# Designing a minibinder against a bacterial AMP-binding enzyme C-terminal domain-containing protein

Target sequence: MCGRKGHRVDAETGTLYTVACEAVFNMHPAVRRSALVGVVREGVTTPLICVERVKQTTIKNGRLTKELLEIARSHDHTRTIDTVLYHPSFPVDVRHNAKIFREKLAEWASKKLASRQASAHP

Starting binder sequence: QTIERIAEATGADPNLDPDADVYRAYRFRLSDLPADLRAFIRERAEEAAERGTIILPDPDSPYVLHLMRMADPDEWLVLVVPPDDQ

All structures and binding effects described here come from computation rather than experiment.

## Variant 1: M68->D

Binder M68, in the third strand, rests against target R73. The variant ranks lower than the starting design, which remains the baseline. No reliable binding arrangement emerges. Aspartate could in principle pair with arginine, but it probably cannot replace methionine's long nonpolar surface.

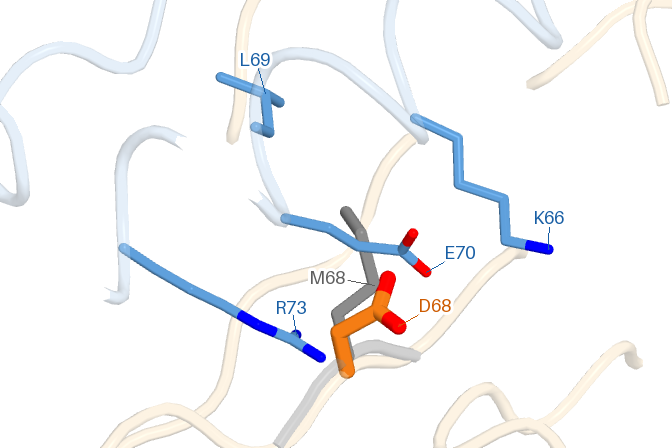
M68->D overlaid on the earlier pose, near target K66, L69, E70 and R73, with the old side chain gray, the new one orange and target residues blue. Only one of the repeated predictions is pictured each time, with dashes for its possible hydrogen bonds; a bond that most other predictions lack is treated as absent in the text.

## Variant 2: T53->H

In the binder's second strand, T53 hydrogen-bonds to target E70. Histidine comes out behind in the prediction, and the binder's placement becomes uncertain. The ring may be too bulky for a site that accommodates threonine.

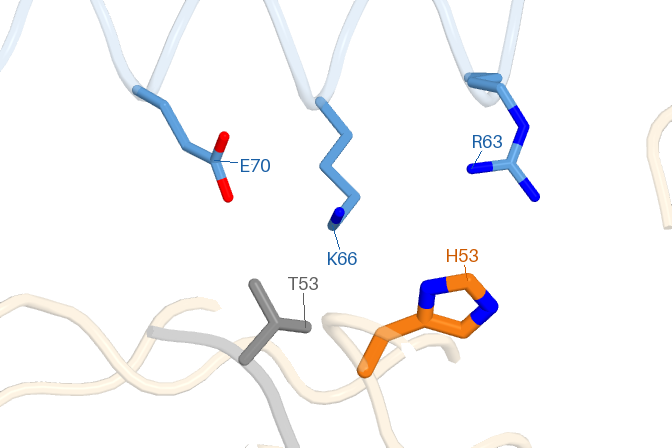
T53->H with target R63, K66 and E70.

## Variant 3: A25->V + M70->F

Binder A25, in the first strand, forms a backbone hydrogen bond with target D82, while loop residue M70 lies against target R73. The predicted effect is strongly negative, and the complex is poorly defined. Branched valine could crowd the strand pairing, or rigid phenylalanine could fit less well than flexible methionine.

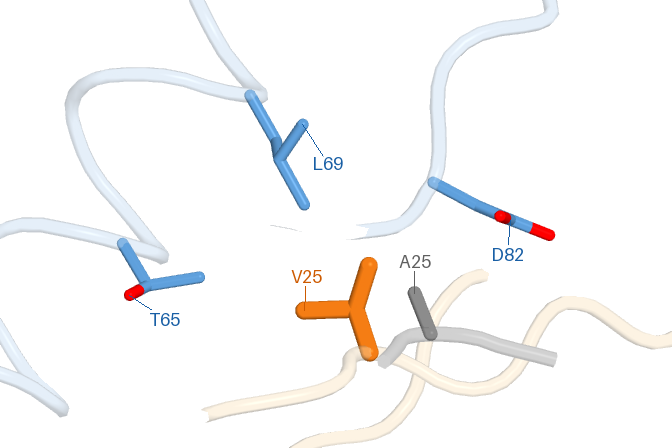
A25->V with target T65, L69 and D82.

## Variant 4: E50->R + L79->G

Binder E50 is a loop residue with no lasting target contact. L79, in the fourth strand, sits against target helix residues T65 and K66. This pair ranks far lower and yields no dependable pose. Glycine removes the packing side chain and may loosen the strand, a plausible cause, although the arginine could also contribute.

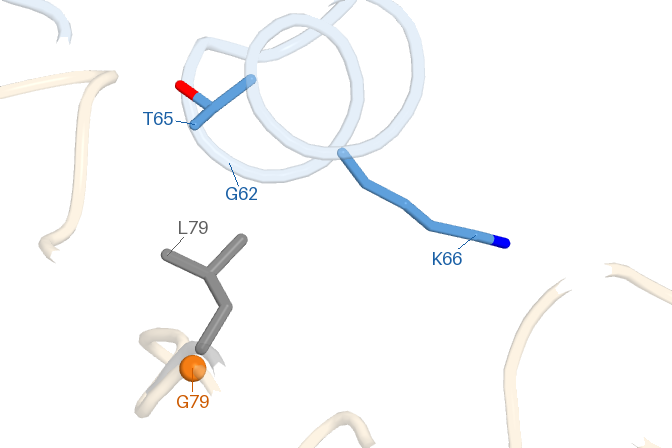
L79->G overlaid on the earlier pose, with target G62, T65 and K66.

## Variant 5: A25->S + R51->Q

Binder A25 pairs with the backbone of target D82, and loop residue R51 only grazes target R73. The combination is predicted to impair binding and leaves the docking uncertain. Serine is small but polar, so this site may care about more than size. However, neither A25 substitution is tested alone.

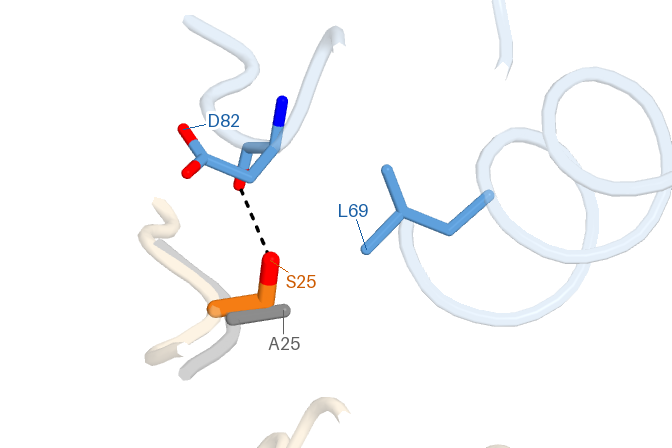
A25->S with target L69 and D82.

## Variant 6: T53->L + H66->K

Binder T53 hydrogen-bonds to target E70, and binder H66, in the third strand, leans on target K66. The variant falls far behind in the prediction, with no trustworthy pose. Leucine adds bulk and removes a hydroxyl, while the new lysine brings positive charge toward a target lysine. Either could be responsible.

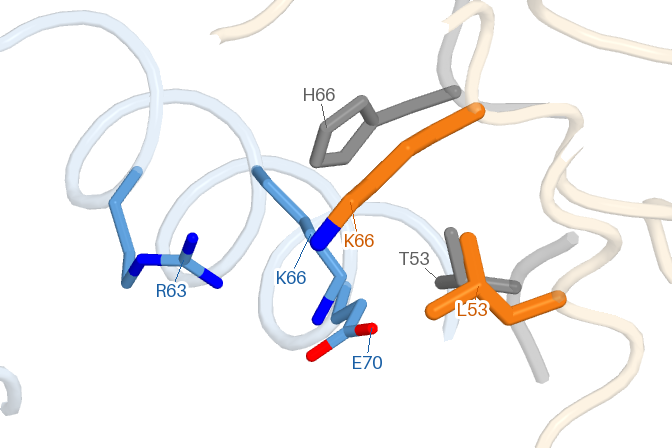
H66->K + T53->L with target R63, K66 and E70.

## Variant 7: V81->I

Binder V81, in the fourth strand, touches G62 in the target helix. Isoleucine ranks far higher, and this variant becomes the baseline.

The contact partner is still G62. Because glycine has no side chain, it leaves the helix backbone open to close approach. Isoleucine keeps valine's strand-friendly branching and adds one carbon, which probably fills that space more snugly.

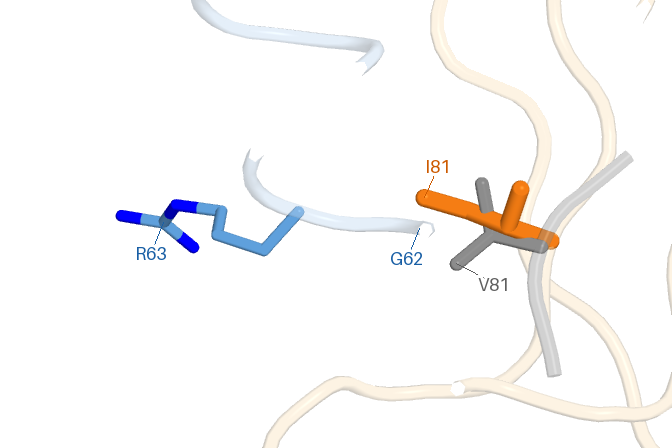
V81->I with target G62 and R63.

## Variant 8: N15->Q + A20->L

Both positions lie in binder loops. N15 has no persistent target contact, whereas the backbone of A20 hydrogen-bonds to target N61. The predicted effect is negative.

Q15 remains uninvolved. L20 contacts target R116 instead of N61, and binder D85 gains a hydrogen bond to the N61 backbone. The loop may have shifted, but these exchanges do not clearly explain the decline.

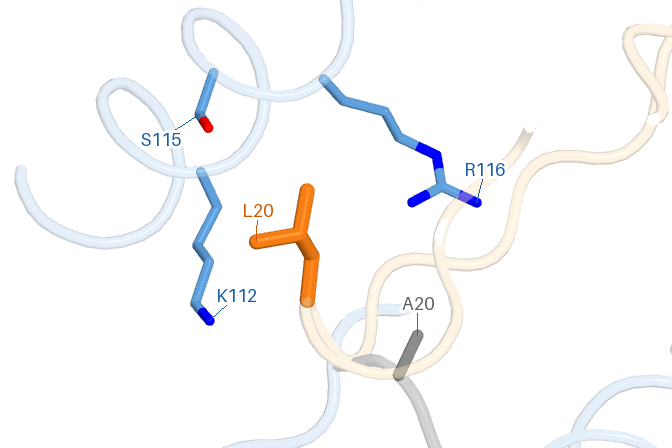
A20->L with target K112, S115 and R116, the old binder overlaid on the new pose.

## Variant 9: D21->F + Y23->F

Binder D21, just before the first strand, forms a salt bridge with target K112 and a backbone hydrogen bond with target Y86, and touches both side chains. Binder Y23 nestles among target N61, G62, T65 and Y86, hydrogen-bonding to the G62 backbone and pairing its own backbone with V84.

The double substitution is predicted to impair binding severely, and no well-defined complex results. Phenylalanine supplies neither aspartate's charge nor tyrosine's hydroxyl. These polar groups probably help position the strand, though their separate importance is unknown.

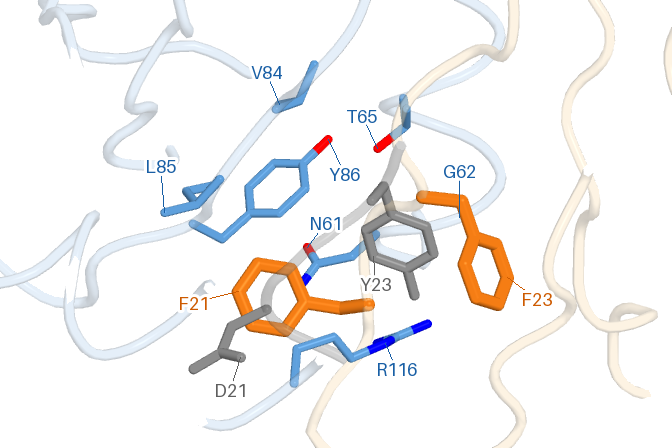
Y23->F + D21->F overlaid on the earlier pose, with target residues including N61, G62, V84 and Y86.

## Variant 10: D19->Q + D84->N

Among these binder loop residues, D19 makes no regular target contact and D84 just brushes target K60. The variant ranks lower.

The replacements make much the same contacts, but binder V22 loses its backbone hydrogen bond to target R116. Removing negative charges may reduce attraction to this lysine- and arginine-rich surface.

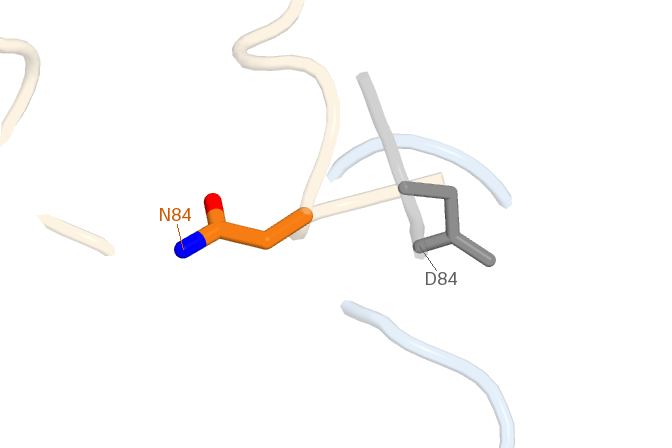
D84->N, the old binder overlaid on the new pose, with no target residue near enough to be drawn.

## Variant 11: T53->Y + H66->E

In the current baseline, binder T53 fits against target K66 and E70, and binder H66 also contacts target K66. The predicted effect is large and negative, leaving the binder without a clear placement.

Glutamate might be expected to suit the target lysine, yet the pair fares badly. Histidine, leucine and tyrosine at binder position 53 are all larger than threonine, so crowding is a consistent explanation, although only histidine is tested alone.

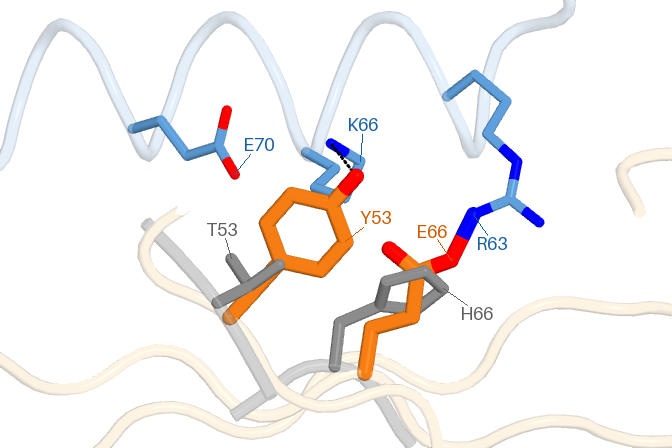
T53->Y + H66->E with target R63, K66 and E70.

## Variant 12: E75->K + D84->T

Binder E75, in the fourth strand, has a marginal contact with target R79, as does binder D84 with target K60. Together the substitutions come out behind in the prediction.

K75 makes no sustained contact, T84 stays at the fringe of K60, and binder M70 loses its contact with target R73. As in variant 10, the binder becomes less negative, which may disfavor its approach to basic target residues.

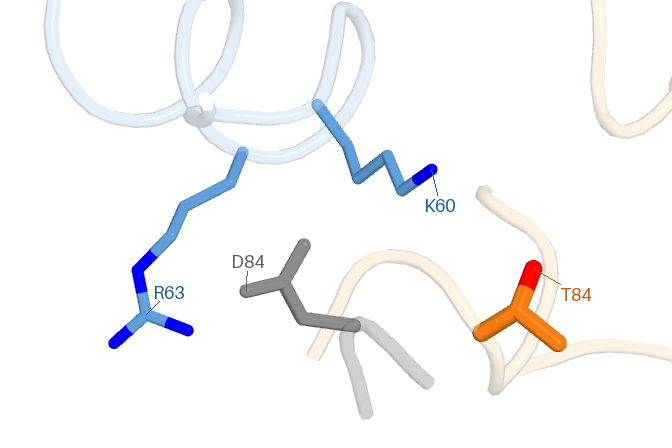
D84->T with target K60 and R63.

## Variant 13: R69->E

Binder R69, in the third strand, hydrogen-bonds through its backbone to target R73. With glutamate here, the design ranks far lower.

The backbone bond survives, while binder E50 now lies near target E70. Repulsion between those glutamates could contribute, but the contacts offer no firm explanation for so large a drop.

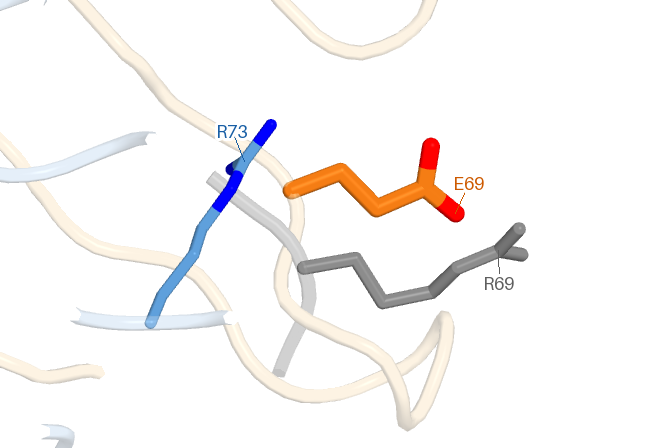
R69->E with target R73.

## Variant 14: R69->E + P83->K

The same substitution at binder R69, whose backbone bonds to target R73, is now joined by one at P83, a binder loop residue with no stable target contact. The pair is predicted to improve binding, and both substitutions enter the baseline.

E69 keeps the backbone bond, K83 does not engage the target, and binder T53 gains a hydrogen bond to target R73. Comparison with variant 13 shows that P83->K reverses the outcome when E69 is present. Replacing proline may let the loop settle differently, but the contacts do not establish this, and P83->K is not tested alone.

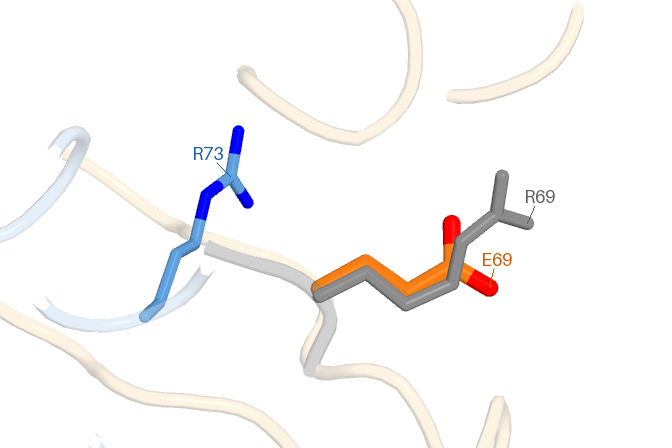
R69->E with target R73.

## Variant 15: A71->D

Binder A71 sits in a loop without consistently contacting the target. Aspartate comes out behind in the prediction.

It places negative charge near target D76, and binder G52 loses a backbone hydrogen bond to target R73. Local repulsion probably disturbs this edge of the interface, even though nearby target residues are basic.

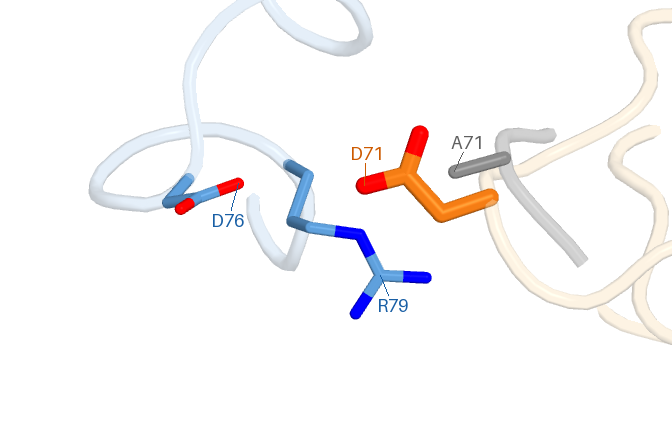
A71->D with target D76 and R79.

## Variant 16: A20->I

Binder A20 now makes only glancing contact with target N61. The ranking is essentially unchanged with isoleucine, so the baseline stands.

I20 reaches target R116, while binder D21 loses its salt bridge to target K112, so gain and loss may cancel. As with leucine in variant 8, reaching R116 brings no evident net benefit.

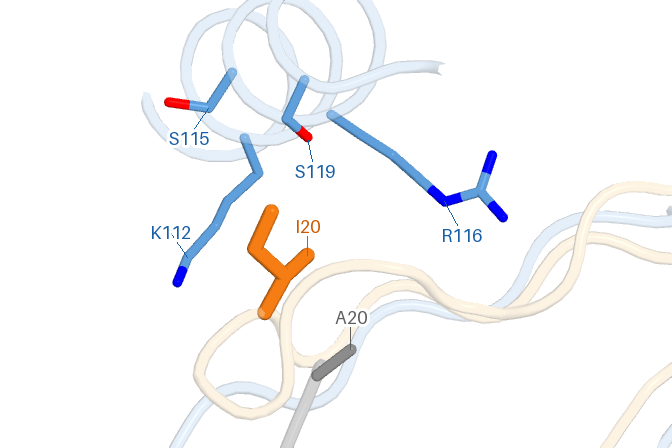
A20->I with target K112, S115, R116 and S119.

## The final design and what the target favors

The best design is variant 14, carrying V81->I + R69->E + P83->K. It ranks far higher than the start, and its interface is predicted with confidence.

Final binder sequence: QTIERIAEATGADPNLDPDADVYRAYRFRLSDLPADLRAFIRERAEEAAERGTIILPDPDSPYVLHLMEMADPDEWLVLVIPKDDQ

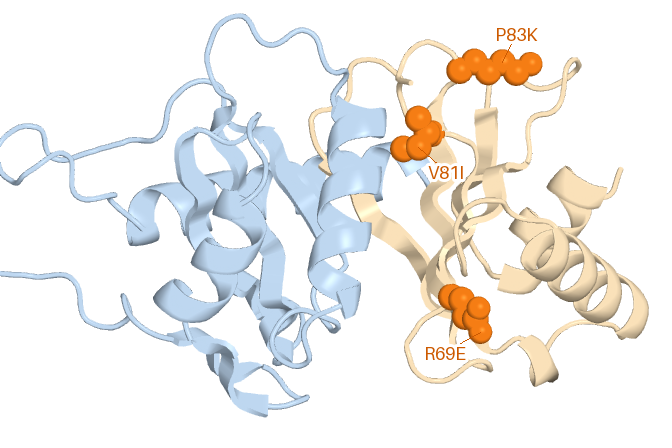
The whole final complex, with the target pale blue, the binder pale orange and side chains that differ from the start as orange spheres.

The predictions favor a binder that pairs its backbone with the target's edge strand: binder D21, Y23 and A25 meet target Y86, V84 and D82. Here they support keeping an acid at binder position 21 for target K112, tyrosine at 23 and alanine at 25, although that evidence comes from paired substitutions. Binder V22 covers target L85, K112 and R116, and binder R27 forms a salt bridge with target D82; neither is varied.

Along the target helix, the predictions favor close nonpolar packing: binder I81 on G62, L79 on T65 and K66, M68 on L69, E70 and R73, and M70 on R73. Binder H66 rests on target K66, and compact, polar T53 joins the backbones of G52 and E69 in hydrogen-bonding to target R73. Binder D85 secures the start of the helix through backbone bonds.

The predictions disfavor bulk at binder position 53, loss of the nonpolar side chains at 68 and 79, and an acid at 71 near target D76. They also suggest keeping the peripheral acids that face basic target residues, and avoiding E69 without K83.